The starting design was a nanobody set against a DUF937 domain-containing protein from Acidisoma, where it sat across a short loop and the neighbouring helices.

Target sequence: MSGLFGQILQSLGMGEAEQNAAPVVHGALSDVLNLNSPDGINNLANSFAASGLGQHVQSWIGSGGNIPITAEQVQGVLSNDQVQALIQRTGLPIAALMPLVSKLLPHAVDQATPGGATPNTDSQNV

Starting nanobody: EVQLVESGGGVVQPGGSLRLSCVASRIISRLGIVAWYRQTPGNQRDWLATIYPSGAAIYADSVKGRFTVSRDNAKNTVYLQMNSLRPEDTALYYCRDMRRGYWGQGTLVTVSS

Modelled complex:
């Protein structure tokens, strides 16, 4: 684990056991939610907006500070298929997984959207 | 196909210790992420701990400090060391290979005087 990622985990208040799982959870989030693709970021933004949490995702994409979410909020946004895929990739049950996801997802989105650009704006096609 | 076999269960007095084993039956398959669970009658299986191929582990609050998970990759085996056992630890204990989603048949642990 690089020192920068470890510093991020400590700033999130994660204990040693949570820090041990964090790289696996972070990788699973990126893969399951397709965060390295504009389509994945757009799908996530749409899912959060549909649940009344659009400001949260926009803050994670933006250059400013990230609005935190709760484990309950993130569980309410993710589909059953996404949750099952995360469980399989991390080996954690929902009760242990969702608190970690709630801490890590804002940073995963922020890292996937450098410079705060929204994916695929129509103004750039002109 | 890979089968998981739990062993090491038995009867022990409160405060005692047991070590459970979880072994894959197929020699050439490597265990990946392994989780331990337990189940009492009429309840869903409760997650206890997960161990990663690196040896790193995470535990449920109910067993932190008393249970330790470890692995021996040469034997393709994962262990659950249970110390300071209490009557409420009486249950059927399972391991699960998270990559394949299969469960073992379980090993019974009874903690009673």
């Amino acid at each position: 684990m690089s020192g920068l990622f470890g510093q991020i985990l400590q700033s999130l208040g994660m204990g040693e056991a949570e820090q041990n799982a964090a790289p696996v959870v972070h990788g699973a989030l990126s893969d399951v939610l397709n965060l390295n693709s504009p389509d994945g970021i757009n799908n996530l933004a749409n899912s959060f907006a549909a649940s009344g949490l659009g400001q949260h995702v926009q803050s994670w994409i933006g250059s400013g500070g990230n609005i935190p979410i709760t484990a309950e909020q993130v569980q309410g946004v993710l589909s059953n298929d996404q949750v099952q895929a995360l469980i399989q990739r991390t080996g954690l049950p929902i009760a242990a997984l969702m608190p970690l996801v709630s801490k890590l997802l804002p940073h995963a989105v922020d890292q996937a959207t450098p410079g705060g650009a929204t994916p695929n704006t129509d103004s750039q096609n002109v | 196909e890979v089968q998981l076999v739990e062993s090491g269960g038995g009867v022990v007095q409160p405060g005692g210790s047991l070590r459970l084993s979880c072994v894959a039956s197929r020699i050439i398959s490597r265990l990946g992420i392994v989780a331990w669970y337990r189940q009492t009658p009429g309840n869903q299986r409760d997650w206890l701990a997960t161990i990663y191929p690196s040896g790193a582990a995470i535990y449920a609050d109910s067993v932190k400090g008393r249970f330790t998970v470890s692995r021996d990759n040469a034997k393709n085996t994962v262990y659950l060391q249970m110390n300071s056992l209490r009557p409420e630890d009486t249950a059927l204990y399972y391991c699960r290979d998270m990559r394949r989603g299969y469960w073992g048949q379980g090993t019974l642990v009874t903690v009673s005087s």

Numbering here is sequential along each chain and follows no antibody scheme. From the binder's CDR2, Thr50 and Tyr52 hydrogen-bonded to the target backbone at Gly91 and Thr90 respectively, while Tyr52, Ala56 and Ile58 lay along the target helix spanning Ala17 to Val24. The binder's Ile33 (CDR1), Trp47 (framework), Met98 and Arg99 (both CDR3) met the target between Ile87 and Pro93. All structures, gains, losses and ties described here were computed, not measured.

The first variant put glycine in place of Tyr52 and isoleucine in place of Ala57. Besides making its hydrogen bond, the tyrosine had rested on target Ala21 and Val24; the alanine had grazed target Ala17 and Asn20. The variant scored far below the start and had no reliable pose. Losing the ring was a plausible cause, though added bulk at 57 could have contributed.

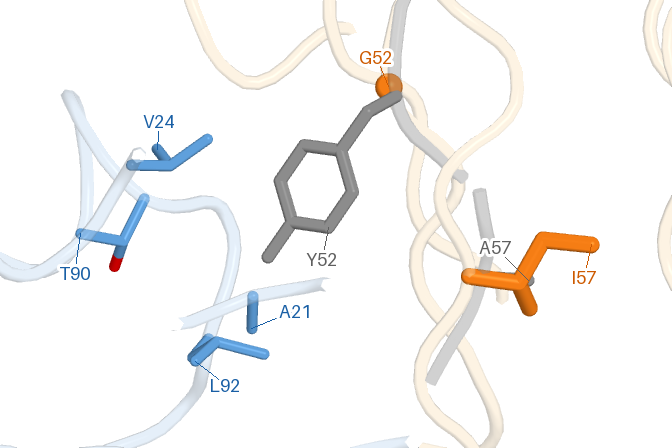
Glycine at 52 and isoleucine at 57, overlaid on the earlier pose, with old side chains gray, new ones orange, and target Ala21, Val24, Thr90 and Leu92 blue. In every panel, a dashed line is a polar contact in that particular model; the text counts only contacts that most of the models share.

Next came threonine in place of Ala35, a CDR1 residue that had brushed target Gly91, and serine in place of Tyr52. This also scored far below the start, with no trustworthy placement. Serine kept a hydroxyl but was probably too short to reach the tyrosine's partners.

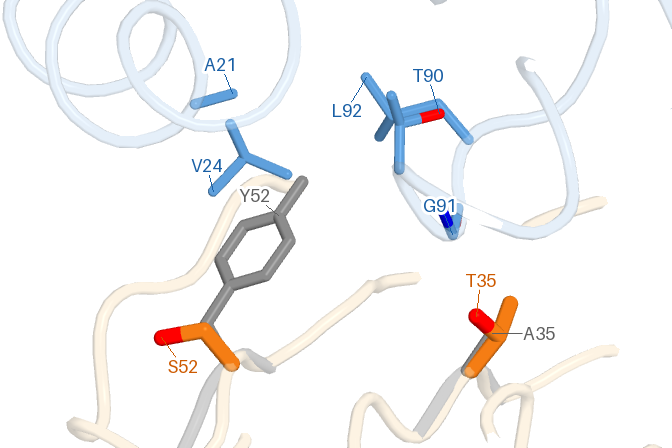
Serine at 52 and threonine at 35, overlaid on the earlier pose near target Ala21, Val24, Thr90 and Gly91.

Glycine in place of Ala57 was paired with phenylalanine in place of Met98, which had lain against target Ile87 and Gly91. The pair scored above the start and became the working design. Phe98 kept those contacts and added packing and a backbone hydrogen bond with target Gln88. The Gly57 backbone bonded to target Asn20, and binder Trp47 reached target Leu92. Either a more flexible backbone or a broader hydrophobic face could have helped.

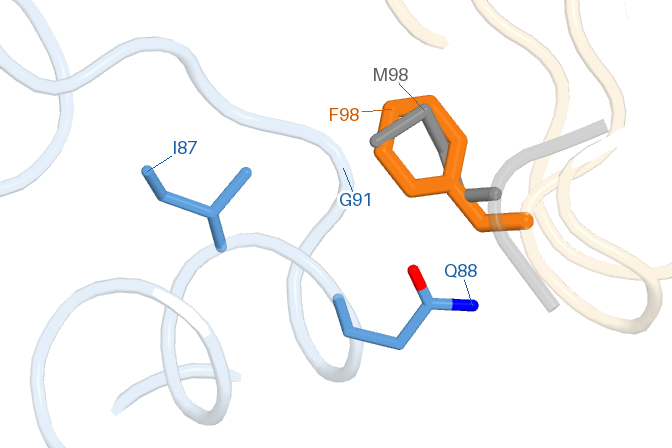
Phenylalanine in place of Met98, beside target Ile87, Gln88 and Gly91.

The following variant had phenylalanine in place of Tyr52 and glutamine in place of Gly57, altering the residues bonded to target Thr90 and Asn20. It scored far below the working design and could not be placed confidently. The missing hydroxyl and the loss of glycine's freedom were both possible causes.

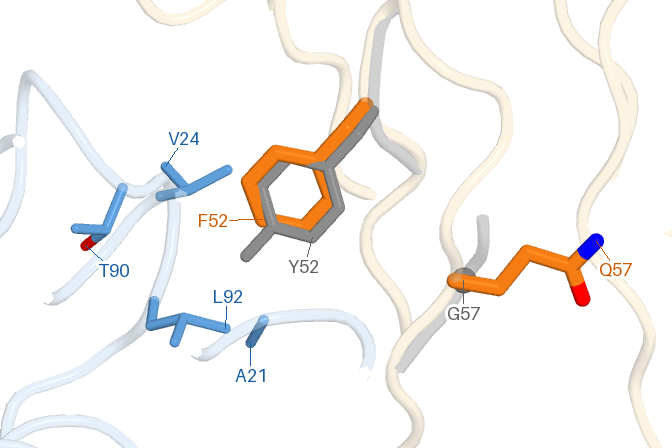
Phenylalanine at 52 and glutamine at 57, overlaid on the earlier pose near target Ala21, Val24 and Thr90.

Threonine in place of Ile33, which had leaned on target Thr90, was tried alone and scored below the working design. The threonine only skimmed target Thr90 and Gly91, and binder Trp47 lost target Leu92. A smaller, more polar side chain apparently filled this spot less well.

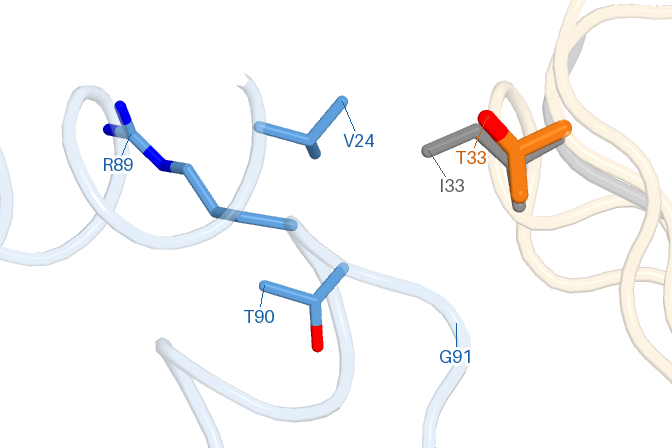
Threonine in place of Ile33, near target Val24, Arg89, Thr90 and Gly91.

Asparagine then went in place of both Tyr52 and Ala56, which together had covered target Asn20, Ala21 and Val24. The result scored far below the working design, without a dependable pose. Short amides were probably poor substitutes for the carbon surfaces that had met this helix.

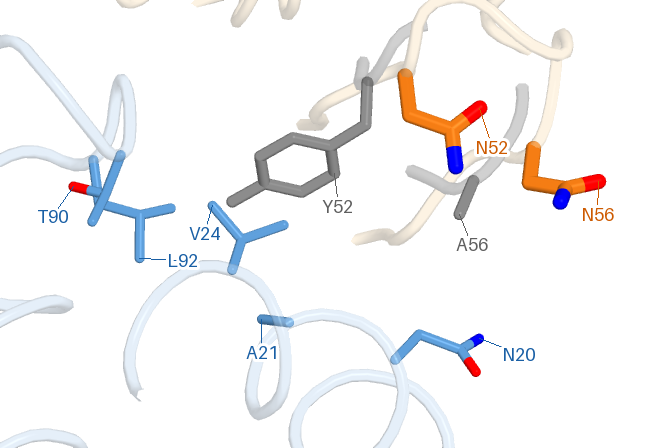
Asparagines at 52 and 56, with target Asn20, Ala21, Val24 and Thr90.

In CDR3, threonine in place of Arg96 came with serine in place of Arg99. Both arginines touched target Gln88 only lightly at this stage. The variant scored below the working design. Neither new residue held a steady contact, and binder Phe98 stopped packing against that glutamine, suggesting that one or both arginines helped position the loop.

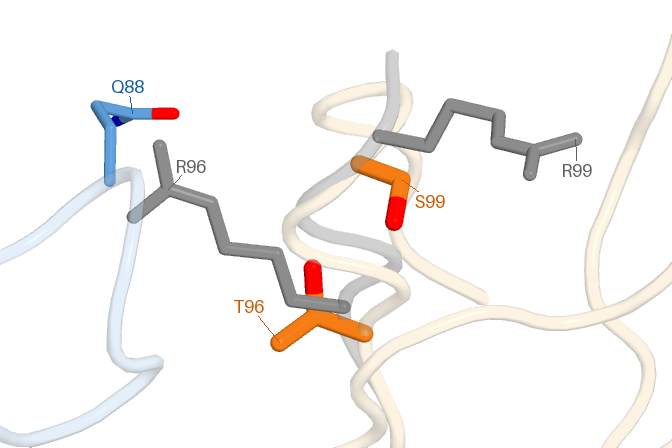
Threonine at 96 and serine at 99, with target Gln88.

Another variant combined methionine in place of Ile58, which had contacted target Ala17 and Leu92, with histidine in place of Phe98, which had covered target Ile87, Gln88 and Gly91. It scored below the working design. Met58 traded target Ala17 for Leu100, and His98 retained only target Gly91. The smaller, more polar ring may have covered too little, though the shift at 58 could also have mattered.

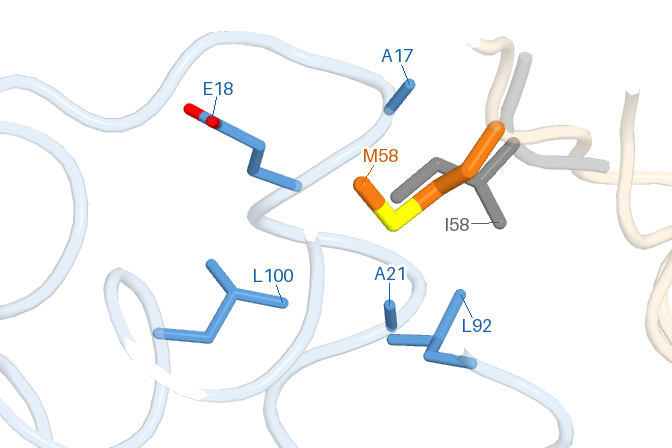
Methionine in place of Ile58, among target Ala17, Ala21, Leu92 and Leu100.

Phenylalanine in place of Tyr52 returned, now with valine in place of Phe98, changing the residues bonded to target Thr90 and Gln88. This scored far below the working design and gave no reliable pose. Both variants with Phe52 had now fared badly, which pointed toward the hydroxyl, although neither tested it alone.

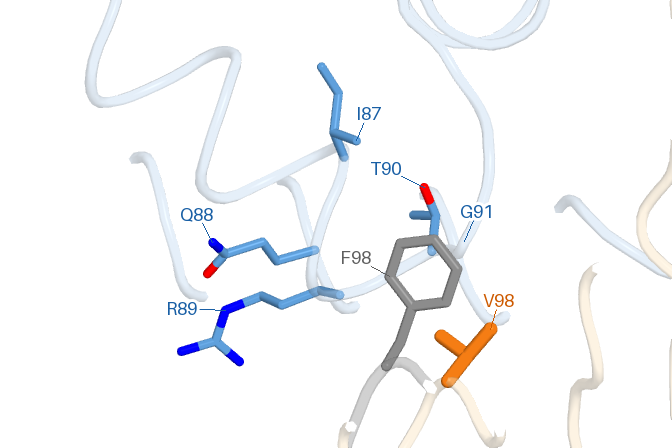
Valine in place of Phe98, beside the target stretch from Ile87 to Gly91.

Glutamine in place of Tyr52, the ring over target Ala21 and Val24, was joined by threonine in place of Gly101, a CDR3 residue just touching target Gln88. The variant scored far below the working design, its placement uncertain. Glutamine could offer a hydrogen bond but probably not the ring's flat packing surface.

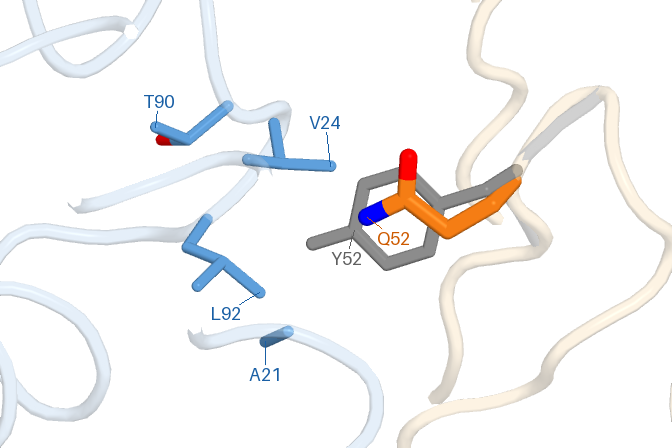
Glutamine at 52, overlaid on the earlier pose near target Ala21, Val24, Thr90 and Leu92.

Next were glutamine in place of Ile33 and threonine in place of Gly57, whose target partners had been Thr90 and Asn20. Together they scored far below the working design. No convincing pose emerged to explain why, but polarity at 33 and a branched side chain restricting the backbone at 57 were reasonable suspects.

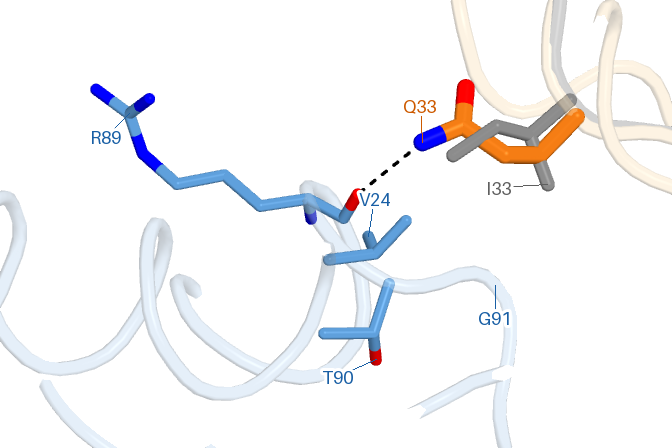
Glutamine in place of Ile33, near target Val24, Arg89, Thr90 and Gly91.

Glycine in place of Ser54 in CDR2 and asparagine in place of Arg100 in CDR3 changed two residues with no lasting target contact. This variant scored above the working design and replaced it. The new residues also stayed clear of the target, but binder Arg96 gained a hydrogen bond to target Gln88. The benefit was presumably indirect, through loop shape or charge, and could not be assigned to either change.

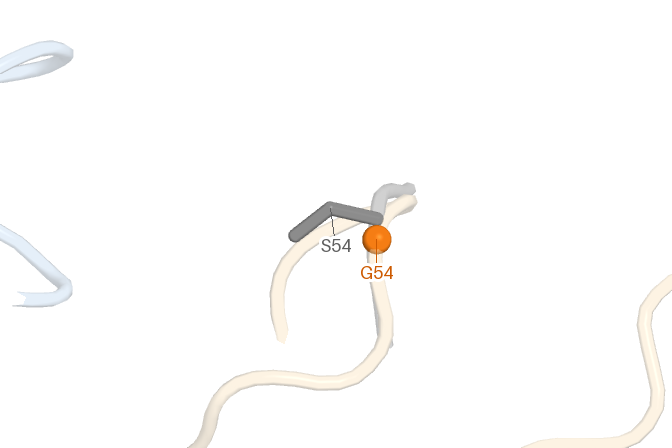
Glycine in place of Ser54, with no target residue near enough to draw.

Glycine in place of Ala56, which had rested on target Asn20, was combined with isoleucine in place of Phe98, the ring over target Ile87, Gln88 and Gly91. The pair scored about level with the working design and was not kept. Gly56 only grazed target Asn20, Ile98 held just target Gly91, and binder Arg96 lost its hydrogen bond. These thinner contacts did not explain the tie.

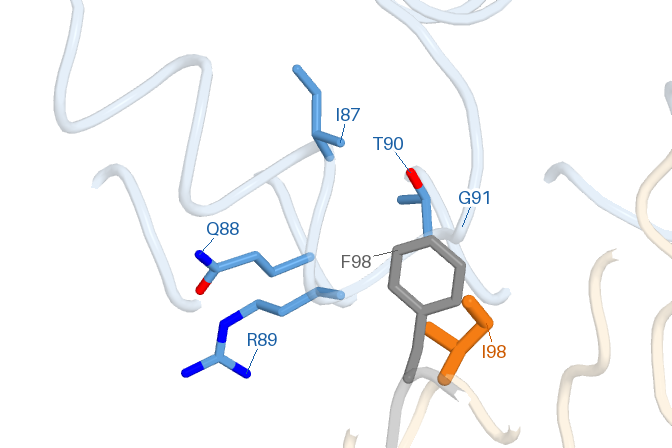
Isoleucine in place of Phe98, beside the target stretch from Ile87 to Gly91.

Asparagine in place of Thr50 and threonine in place of Arg96 followed. Thr50 had both packed against and bonded to target Gly91, while Arg96 had bonded to target Gln88. The variant scored far below the working design and lacked a credible pose. Both replacements were polar, but their different reach may have broken those bonds, which depend closely on distance and angle.

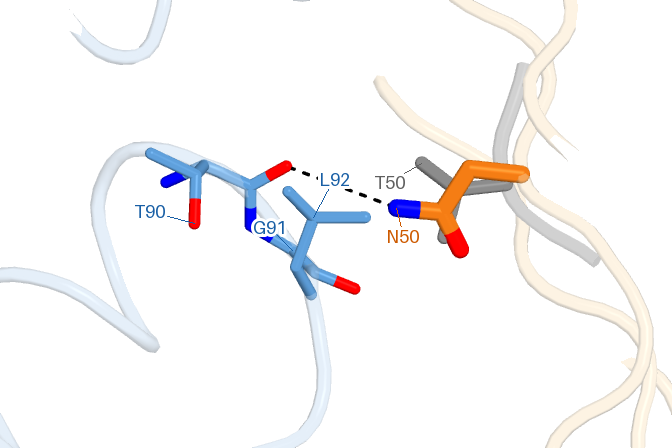
Asparagine in place of Thr50, with target Thr90, Gly91 and Leu92.

Histidine in place of Tyr52 came with leucine in place of Ile58, which by then packed only against target Ala17. This scored far below the working design. Yet His52 reproduced the tyrosine's contacts, Leu58 touched target Ala17, Glu18 and Leu92, and binder Thr50 also reached that target leucine. Binder Arg96 lost its hydrogen bond, but the contacts hardly accounted for so large a drop.

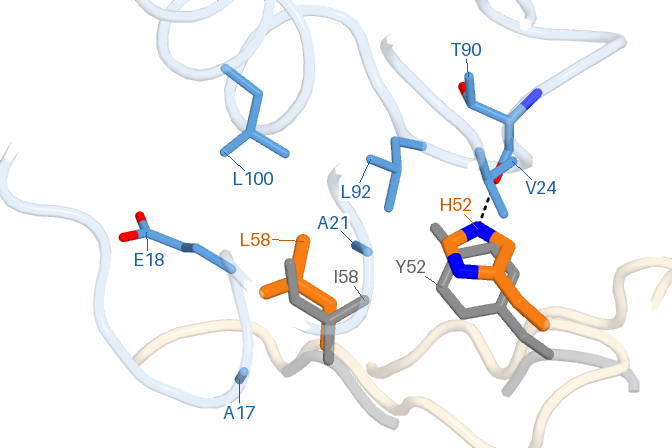
Leucine at 58 and histidine at 52, with target Ala17, Glu18, Ala21, Val24, Thr90 and Leu92.

Histidine in place of Gly57, then in only light contact with target Ala17 and Asn20, accompanied glutamine in place of Phe98, still on target Ile87, Gln88 and Gly91. The combination scored far below the working design and could not be positioned reliably. Crowding at 57 or lost hydrophobic surface at 98 might have been responsible.

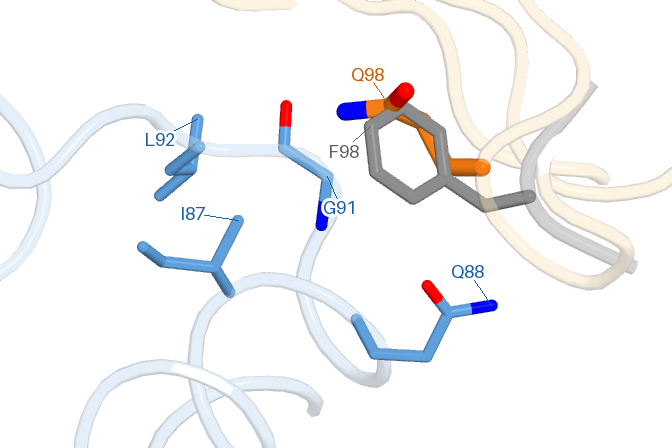
Glutamine at 98, overlaid on the earlier pose near target Ile87, Gln88, Gly91 and Leu92.

Glycine in place of Ala56, the residue resting on target Asn20, was then tried alone. It scored above the working design and was kept. Gly56 made little contact with that asparagine, but binder Tyr52 now packed against it, so removing the methyl group may have let the ring settle closer. The earlier tie therefore suggested that isoleucine at 98 had cancelled this gain.

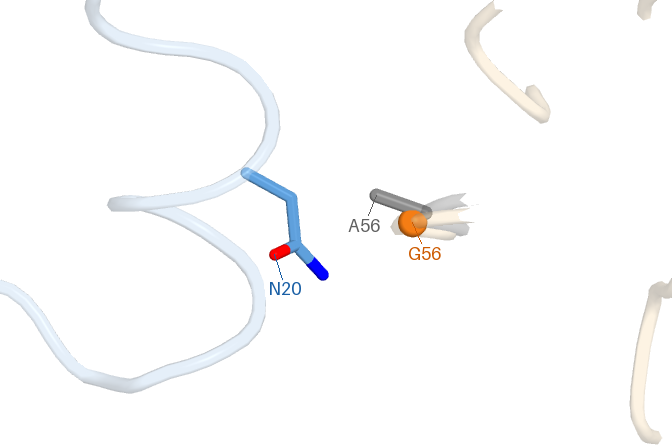
Glycine in place of Ala56, beside target Asn20.

That variant was the best overall, carrying Gly54, Gly56, Gly57, Phe98 and Asn100. It scored far above the start, and its interface was predicted with moderate confidence.

Final nanobody: EVQLVESGGGVVQPGGSLRLSCVASRIISRLGIVAWYRQTPGNQRDWLATIYPGGGGIYADSVKGRFTVSRDNAKNTVYLQMNSLRPEDTALYYCRDFRNGYWGQGTLVTVSS

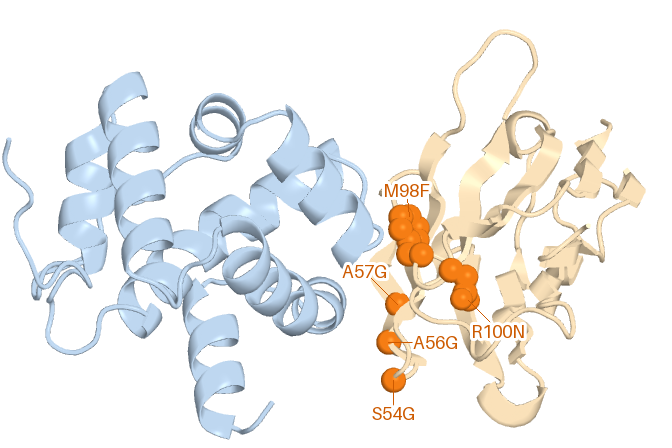
The whole final complex, with the target pale blue, the binder pale orange and the side chains that differ from the start as orange spheres.

Against this target, the predictions favored a binder that hydrogen-bonded to the target backbone at Thr90 and Gly91 while covering the adjacent helix. In the binder, that meant threonine at 50 and tyrosine at 52, with glycines at 56 and 57 beside target Asn20. Hydrophobic binder residues surrounded this core: isoleucine at 33 and 58, the unvaried Trp47, and phenylalanine at 98, which shared target Gln88 with the long, polar side chain of Arg96. Gly54 and Asn100 helped as a pair from outside the interface.

The predictions disfavored polar residues at 33, smaller or more polar ones in place of Phe98, larger ones at 57, and replacement of Thr50, Ile58 or Arg96, although most of that evidence came from paired changes. The most often repeated warning concerned Tyr52: it was never changed alone, but every variant without it scored far below the design it came from, even when another aromatic ring took its place.